The target is an I78 family peptidase inhibitor from Sphingomonas, or possibly one domain of it. The site spans a short stretch of helix, the loop that follows, and neighbouring strands where aspartates lie among leucines and arginines.

The target sequence is: MKAGSIAVTLAAMALAGCATMTEAPPTGPCRVTQAMHQRYAGATFRERLRRTIQRDANAPVARILRDGVPATMDFRPERIDIHLDDGGRIDGLRCG

The starting binder, a nanobody, is: QVQLVESGGGLVQAGDSLRLSCAASGLTVSTYTLGWFRQAPGREREFVASIYASGITRYGTDSVKGRFAISRDNAKNTMYLQMNSLKPEDTAVYYCAAKEFGNFGGKYDYWGQGTQVTVSS

Predicted complex (target, then binder):
Amino acid sequence: MKAGSIAVTLAAMALAGCATMTEAPPTGPCRVTQAMHQRYAGATFRERLRRTIQRDANAPVARILRDGVPATMDFRPERIDIHLDDGGRIDGLRCG
Amino acid sequence: QVQLVESGGGLVQAGDSLRLSCAASGLTVSTYTLGWFRQAPGREREFVASIYASGITRYGTDSVKGRFAISRDNAKNTMYLQMNSLKPEDTAVYYCAAKEFGNFGGKYDYWGQGTQVTVSS
């Protein structure tokens, strides 16, 4: 009885450790932190980076914005707005 | 109350160097996007250089890139523009500006009053 209980406990702890490697999808609401400003400001935007930004912001929806390109004026609390400069670098992050 | 105060402008000869300073109060320069703009008489204000919170820099034109260098000193809460190999066409009022990372586009929230740079031939 003791050996079986110990083996089950060790296996459960090992599986729990491995399970923490799976990425949880963002659920909202969106939040933007100062650490995100330090990490992303001026970085060249790429589609992989969009998913990373969404995870950091806890934002299930992302919108790419550029000056001179029309966008809706609505506010969505689960959306991260990623603004790009004319060189394709991130120059703003904001929820909505 | 945010204030940006430029200094270091003046009259110089072509080929000279000049360093502009922008001392900030009411904001922390390391957390803002900072920029230098210039306006010559009869012309639209033009972008010169910016430095992001990340430390990444950007320059407005190829003729400025390689002659001008933007930098900041977080301990002094000050941004700089080192201007080398100055030309008469660099003559303008130079403005420092700052925006929060959440403000979109090229619109800066805070502006200094400007410092005159005059380059004689």
């Amino acid at each position: 009885m003791k050996a079986g209980s110990i083996a089950v406990t060790l296996a459960a702890m090992a599986l729990a450790g491995c399970a923490t490697m799976t990425e949880a999808p963002p659920t909202g609401p969106c939040r933007v932190t100062q650490a995100m400003h330090q990490r992303y400001a001026g970085a060249t935007f790429r589609e992989r980076l969009r998913r990373t930004i969404q995870r950091d912001a806890n934002a299930p929806v992302a919108r790419i914005l550029r000056d001179g390109v029309p966008a809706t004026m609505d506010f969505r609390p689960e959306r991260i707005d990623i603004h790009l400069d004319d060189g394709g670098r991130i120059d703003g992050l904001r929820c909505g | 109350q945010v204030q940006l105060v430029e200094s270091g402008g003046g009259l110089v000869q072509a080929g000279d160097s000049l360093r502009l300073s922008c001392a900030a109060s009411g904001l922390t320069v390391s957390t803002y996007t900072l920029g230098w703009f210039r306006q010559a008489p009869g012309r639209e204000r033009e972008f010169v250089a910016s430095i992001y919170a990340s430390g990444i820099t950007r320059y407005g034109t190829d003729s400025v890139k390689g002659r001008f260098a933007i930098s900041r000193d977080n301990a002094k809460n000050t941004m700089y523009l080192q201007m080398n190999s100055l030309k008469p066409e660099d003559t303008a009022v130079y403005y420092c500006a700052a925006k929060e990372f959440g403000n979109f586009g090229g619109k800066y929230d805070y502006w200094g009053q400007g410092t005159q740079v005059t380059v004689s031939s």

Residues are numbered sequentially along each chain, not by an antibody scheme. All structures and binding outcomes here are predictions, and none has been measured.

At the outset, the binder's CDR1 meets the target helix, CDR2 covers the loop at the target's Ala41 and Gly42, and CDR3 lies across the strands. Each variant is made from the best design so far, the incumbent, and compared with it.

Arginine in place of both Thr31 and Phe101 yields a binder predicted to grip the target less firmly. Thr31, in CDR1, rests on the target's Gln34, while Phe101, in CDR3, fits among the target's His37, Ala41 and residues Ile90 to Leu93. The variant has no reliable bound pose. A long, charged side chain may suit the phenylalanine's site poorly, but either substitution could be responsible.

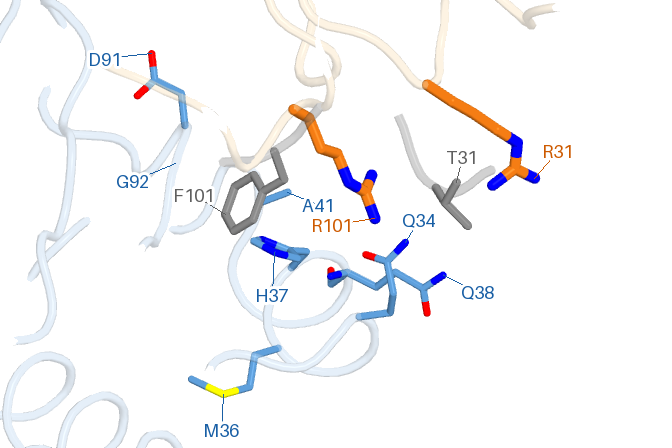
Arginine in place of Thr31 and Phe101 near the target's Gln34, His37 and Asp91, with old side chains gray, new ones orange and target residues blue. Each close-up shows one of several predicted models, with close polar atoms joined by dashes; the description keeps to bonds found in a majority of the models.

The variant with valine in place of Ile56 and lysine in place of Phe104 keeps about the same predicted affinity. In CDR2, valine covers the target's Gly42 as isoleucine does. In CDR3, Phe104 spreads over the target's Leu65, Asp81, His83 and Gly92 to Arg94, whereas lysine finds no stable partner. Losing so much contact at no evident cost suggests that the ring contributes less than its footprint implies.

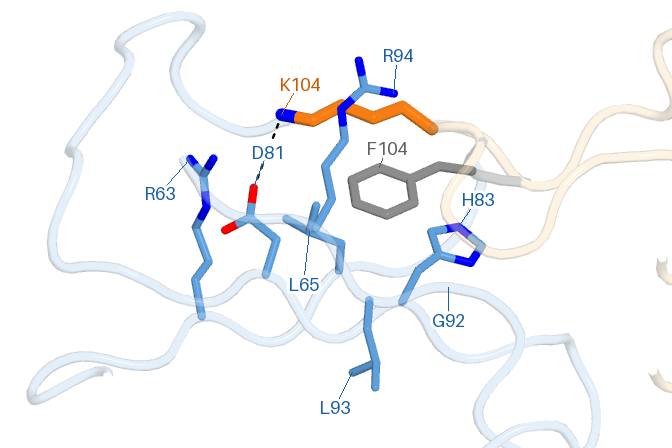
Lysine in place of Phe104, beside the target's Leu65, Asp81, His83 and Arg94.

With tyrosine in place of Gly105, predicted binding stays put. The glycine backbone hydrogen-bonds to the target's His83, and in the variant the backbone of the binder's Phe104 takes over that role. The new ring only brushes the target's Asp67 and Met73, so it appears to add little.

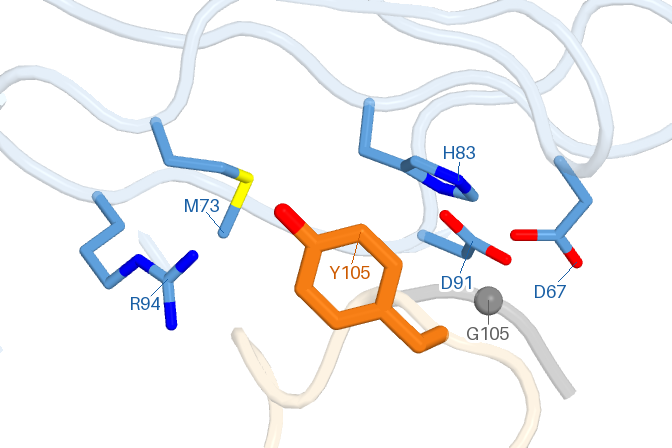
Tyrosine in place of Gly105, near the target's Asp67, Met73 and His83.

With phenylalanine in place of Tyr52, the binder roughly matches the incumbent in the model. Both rings lie against the target's Ala41, Gly42 and Asp91. Removing the hydroxyl removes a hydrogen bond to the target's Asp85, while the binder's Arg58 gains contact with the target's Arg89. The ring seems to matter more than the hydroxyl at this CDR2 position.

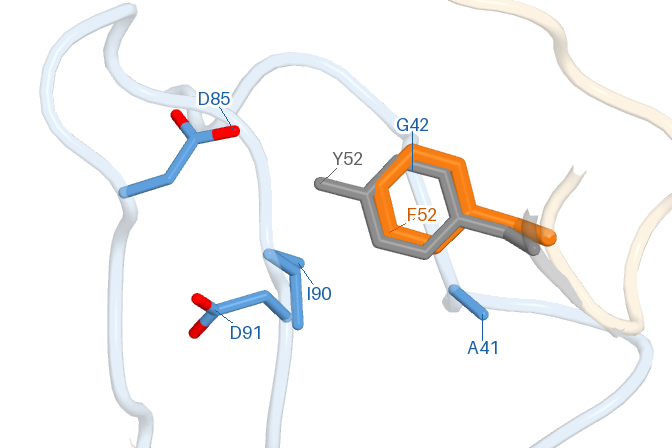
Phenylalanine in place of Tyr52, among the target's Ala41, Gly42, Asp85 and Asp91.

For lysine in place of Tyr52 and tyrosine in place of Gly102, the computed result is weaker binding. No dependable pose emerges. Lysine might seem a good partner for the target's nearby aspartates, but it lacks the flat face that covers the target's Ala41 and Gly42. Crowding at Gly102, which only skims the target's Leu93 and Arg94, is another possible cause.

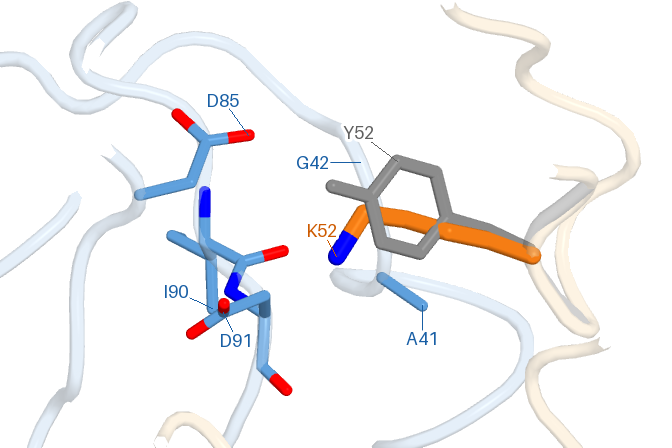
Lysine in place of Tyr52, laid onto the incumbent's pose near the target's Ala41, Gly42, Asp85 and Asp91.

Leucine in place of Ile56 and tryptophan in place of Gly102 yield a binder expected to hold about as firmly as the incumbent. Leucine keeps the contact with the target's Gly42, and tryptophan, for all its size, only grazes the target's Gln34, Leu93 and Arg94. Position 102 therefore seems to have room for a large ring without making use of it. The starting design remains the incumbent.

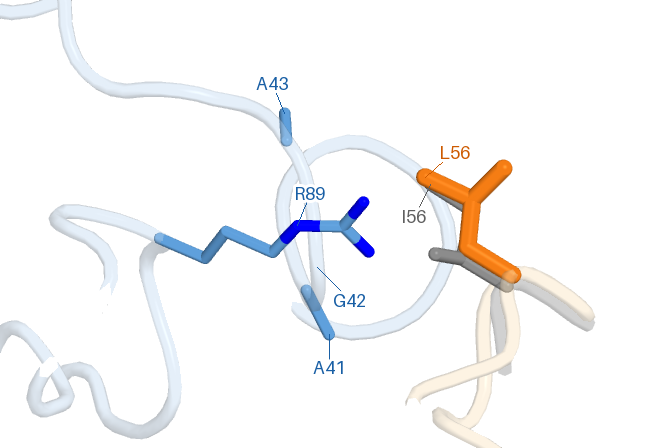
Leucine in place of Ile56, beside the target's Gly42 and Arg89.

The variant with glycine in place of both Ser54 and Arg58 loses predicted affinity. Ser54 hydrogen-bonds to the backbone of the target's Ala41, and Arg58 forms salt bridges with the target's Asp85 and Asp86. Without these side chains, the model cannot place the binder with confidence. Lost polar contacts and a more flexible CDR2 are both plausible reasons, and the share of each substitution is unknown.

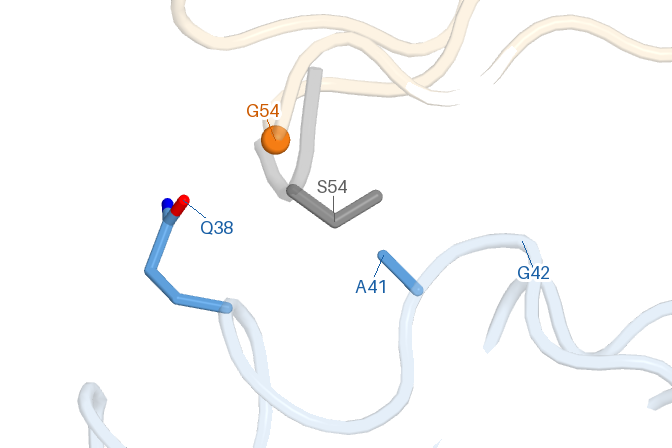
Glycine in place of Ser54, near the target's Gln38, Ala41 and Gly42.

With isoleucine in place of Phe104, predicted binding goes up sharply. Isoleucine retains the packing against the target's Leu65, Asp81, Leu93 and Arg94 and gives up His83 and Gly92. Elsewhere, the binder's Tyr52 reaches the target's Arg89, and its Arg58 loses the salt bridge to Asp86. A compact, branched hydrocarbon probably fits this patch better than a broad ring, even though it touches less. This variant becomes the incumbent.

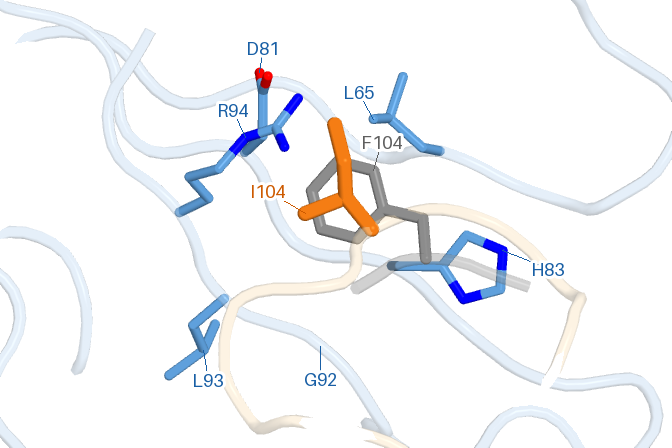
Isoleucine in place of Phe104, among the target's Leu65, Asp81, Leu93 and Arg94.

With glutamine in place of Tyr52, the binder falls far below the incumbent in the model. Tyrosine here covers the target's Ala41, Gly42 and Arg89 and hydrogen-bonds to Asp85, whereas the variant has no trustworthy pose. Glutamine can form hydrogen bonds but offers no aromatic surface. Together with the phenylalanine and lysine variants, this points to a need for a ring.

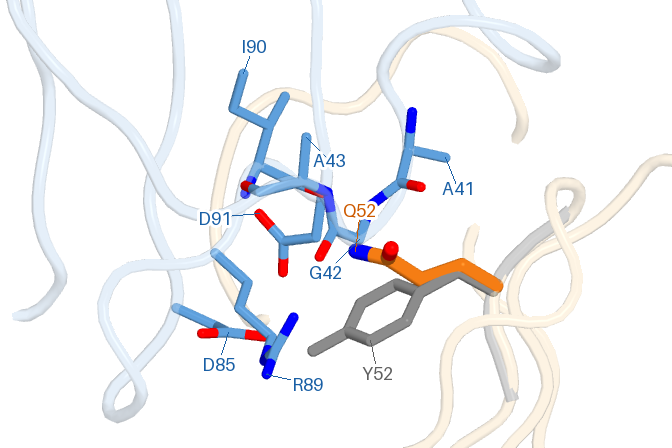
Glutamine in place of Tyr52, laid onto the incumbent's pose near the target's Ala41, Gly42, Asp85 and Arg89.

For lysine in place of Asn103 and serine in place of Ile104, the computed result is much weaker binding. Asn103 lightly touches the target's Asp91 and Gly92, and lysine makes no lasting contact. Serine merely brushes the target's Arg94, leaving the leucines that isoleucine covers. The backbone hydrogen bond between the binder's Phe101 and the target's Leu93 also disappears. The lost hydrophobic packing is a likely cause, though the lysine may contribute.

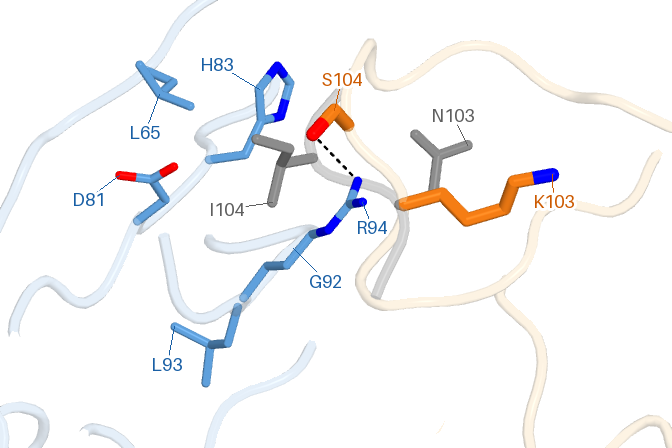
Lysine in place of Asn103 and serine in place of Ile104, near the target's Leu65, Leu93 and Arg94.

Alanine in place of Ser30 and threonine in place of Phe101 yield a binder predicted to grip far less firmly. The hydrogen bond from the backbone of residue 30 to the target's Gln38 fades to a slight touch. Threonine packs against the target's His37 and hydrogen-bonds to it through the backbone, but lacks phenylalanine's packing and backbone bond with the target's Leu93. Either loss could loosen the binder.

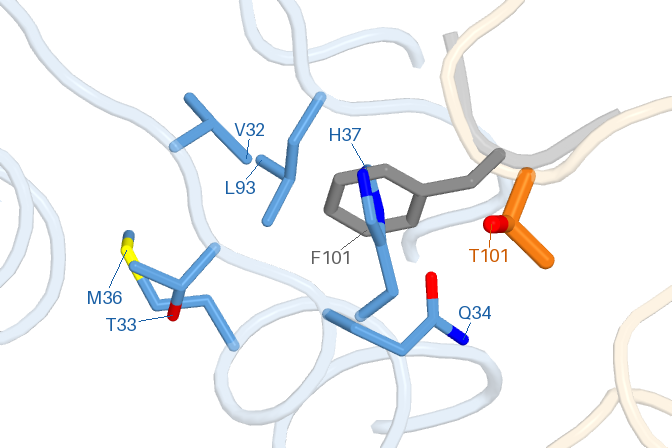
Threonine in place of Phe101, near the target's Gln34, His37 and Leu93.

The variant with asparagine in place of Ser54 loses much of its predicted affinity. Asparagine preserves the hydrogen bond to the backbone of the target's Ala41 and adds another to that of Gln38. However, the binder's Tyr52 leaves the target's Arg89, and its Phe101 loses the backbone bond to Leu93. The local gain seems to come with a less favorable seating of this binder as a whole.

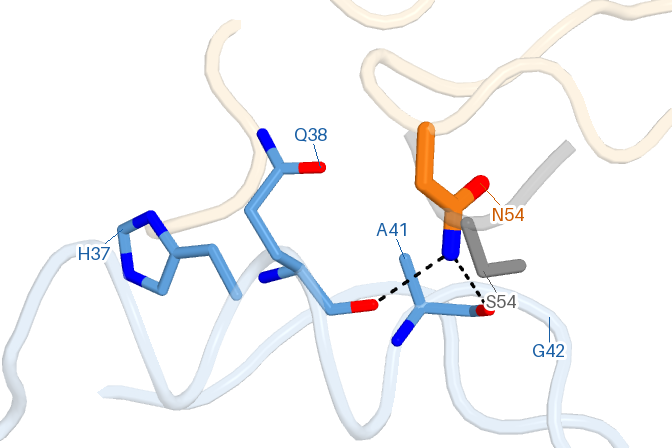
Asparagine in place of Ser54, beside the target's Gln38 and Ala41.

With aspartate in place of Thr31 and phenylalanine in place of Ile104, predicted binding drops steeply. Aspartate turns a faint contact with the target's Gln38 into a hydrogen bond, and phenylalanine regains its wider footprint, including the target's His83 and Gly92. The binder again loses its contact with the target's Arg89 and its backbone bond to Leu93. Undoing the favorable isoleucine substitution could explain the drop, so the aspartate's own effect is unclear.

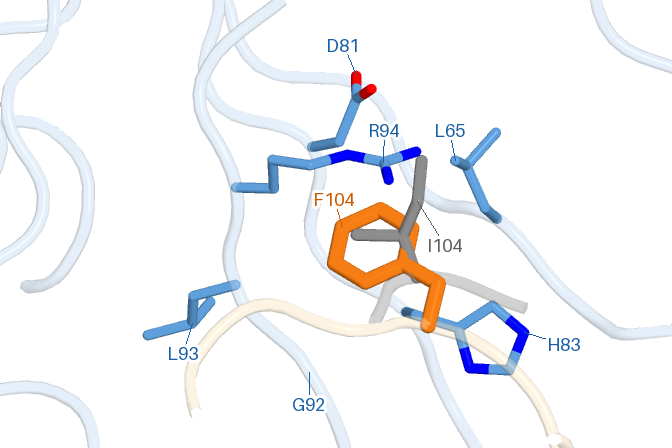
Phenylalanine in place of Ile104, among the target's Leu65, His83, Gly92 and Arg94.

With proline in place of Ala53, the binder underperforms the incumbent by a wide modelled margin. Alanine lies just within reach of the target's His37, Gln38 and Ala41, while proline presses on Ala41 alone. The same links to the target's Arg89 and Leu93 are lost. Proline restricts the backbone and may bend CDR2 in a way that shifts the neighbouring loops.

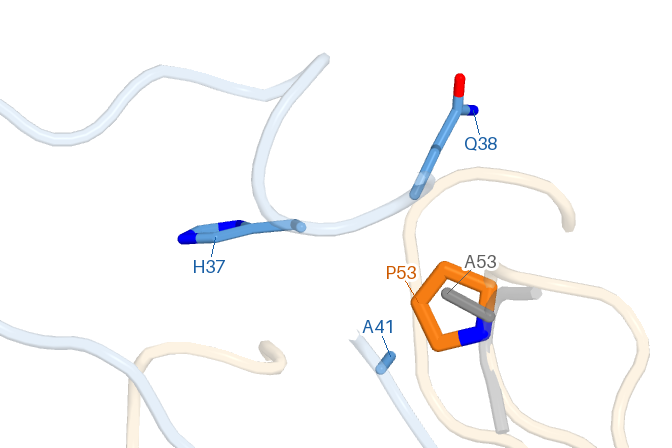
Proline in place of Ala53, near the target's His37, Gln38 and Ala41.

For leucine in place of Ala53 and proline in place of Phe101, the computed result is tighter binding. Leucine packs against the target's His37, Gln38 and Ala41, which alanine scarcely reaches. Proline no longer packs on the target's Leu93 but keeps both the backbone bond to it and the contact with His37. Leucine plausibly fills a gap while proline steadies CDR3, although their effects are not separated. Both carry forward in the new incumbent.

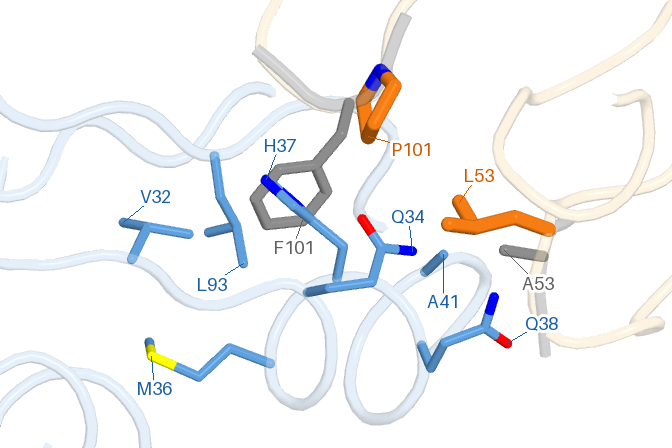
Leucine in place of Ala53 and proline in place of Phe101, near the target's His37, Gln38, Ala41 and Leu93.

Asparagine in place of Ser54 now yields a binder predicted to grip about as firmly as the incumbent. The hydrogen bond to the target's Ala41 survives, though some CDR2 packing on the target's Ala41, Gly42 and Asp91 is lost. This time the backbone bond to the target's Leu93 holds, perhaps because the binder's Leu53 and Pro101 make the pose more robust. A substitution's cost can thus depend on its surroundings. Serine stays.

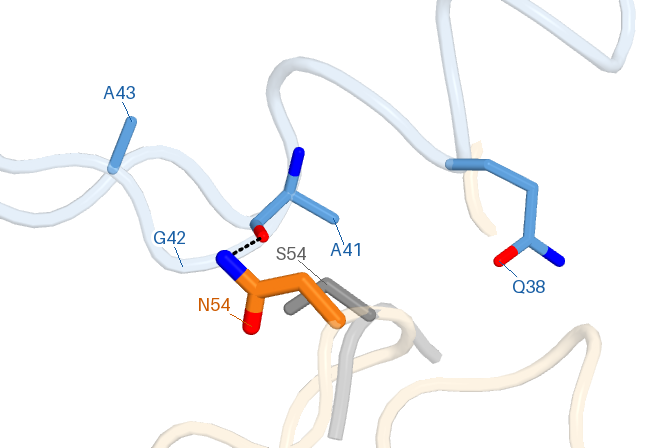
Asparagine in place of Ser54, beside the target's Gln38, Ala41 and Gly42.

The variant with leucine in place of Ile56 and threonine in place of Gly102 gains predicted affinity. Leucine still covers the target's Gly42, and threonine, like glycine, only skims the target's His37, Leu93 and Arg94. The new contacts are with the target's Arg89, which hydrogen-bonds to the backbone of the binder's Thr57 and packs against its Arg58. A small adjustment of the loops may be responsible. Leucine gave no gain in its earlier pairing with tryptophan, so it cannot be credited alone. This variant becomes the incumbent.

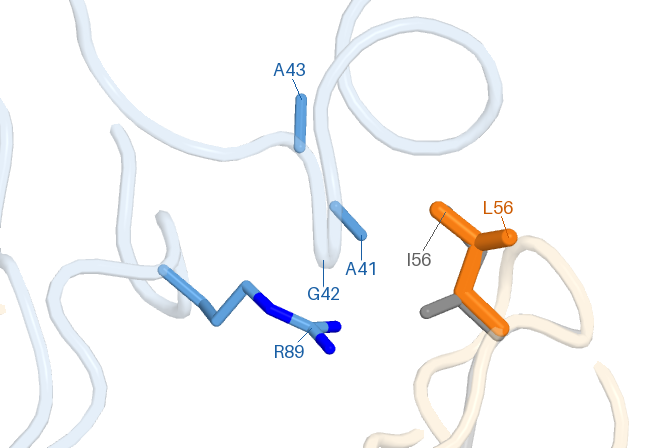
Leucine in place of Ile56, near the target's Gly42 and Arg89.

With phenylalanine in place of Pro101 and glycine in place of Thr102, predicted binding falls a long way. The ring spreads over the target's His37, Ala41 and Ile90 to Leu93, but the backbone bond to Leu93 breaks. Glycine touches the target only lightly. The binder's Ser30, Tyr52 and Ile104 also lose contacts, which suggests that the bulkier ring and more flexible loop unsettle the wider interface.

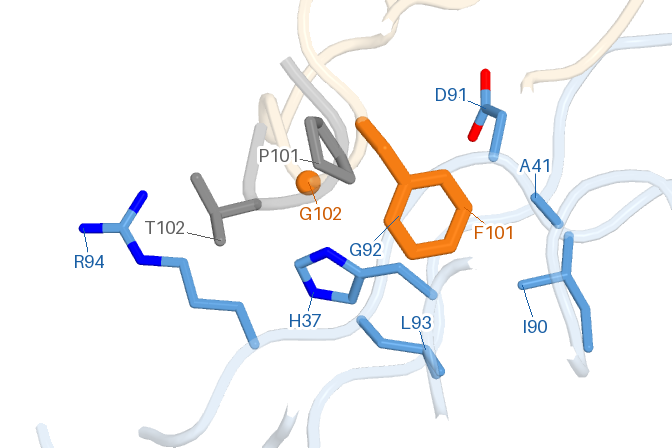
Phenylalanine in place of Pro101 and glycine in place of Thr102, near the target's His37, Asp91 and Leu93.

With threonine in place of Ser54 and phenylalanine in place of Pro101, the binder underperforms the incumbent in the model. Threonine keeps the hydrogen bond to the target's Ala41 and adds packing on Gln38. Phenylalanine makes its broad contacts, here with the Leu93 backbone bond intact. Yet the binder's Ser30 again loses the target's Gln38, and its Tyr52 loses Asp91. These shared losses suggest that proline suits this design better, though neither variant changes position 101 alone.

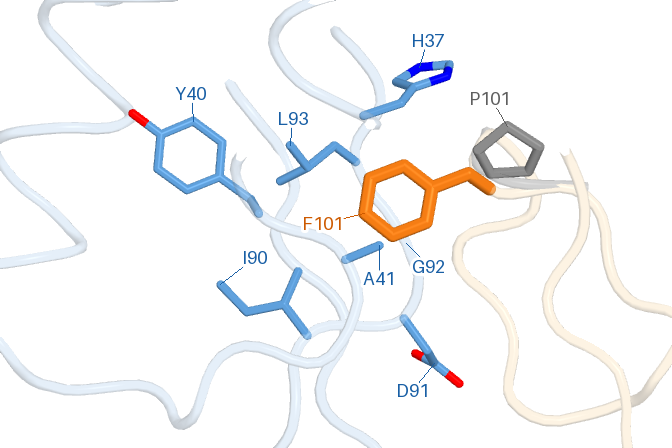
Phenylalanine in place of Pro101, among the target's His37, Ala41, Asp91 and Leu93.

The best design overall differs from the start by Leu53, Leu56, Pro101, Thr102 and Ile104. It is predicted to bind far better than the starting nanobody, and its interface is modelled with confidence.

Its sequence is: QVQLVESGGGLVQAGDSLRLSCAASGLTVSTYTLGWFRQAPGREREFVASIYLSGLTRYGTDSVKGRFAISRDNAKNTMYLQMNSLKPEDTAVYYCAAKEPTNIGGKYDYWGQGTQVTVSS

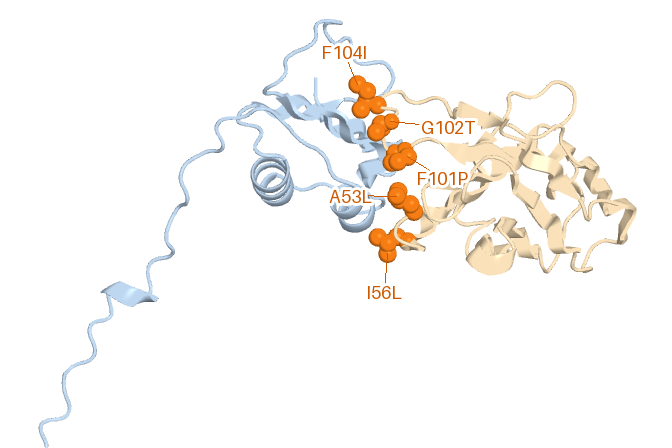
The whole final complex, with the target pale blue, the binder pale orange and the side chains that differ from the start as orange spheres.

Against this target, the predictions favor a compact, branched hydrophobic residue at binder position 104, where isoleucine meets the target's Leu65 and Leu93, and an aromatic ring at 52, over the target's Ala41 and Gly42. They favor leucine at 53 together with proline at 101, packing against the target helix while preserving the backbone bond to Leu93, which is missing from many of the weakest variants. Leucine at 56 and threonine at 102 are likewise supported as a pair. Around these positions, the favored design retains Ser54 against the backbone of the target's Ala41, with Arg58 and Lys99 opposite the target's Asp85 and Asp91.

The predictions argue against a flexible polar side chain at 52, proline at 53, giving up isoleucine at 104, and stripping the side chains from 54 and 58 together. Large rings at 102 and 105 bring no evident benefit, and added contacts are a poor guide whenever they come at the expense of those already holding the binder in place.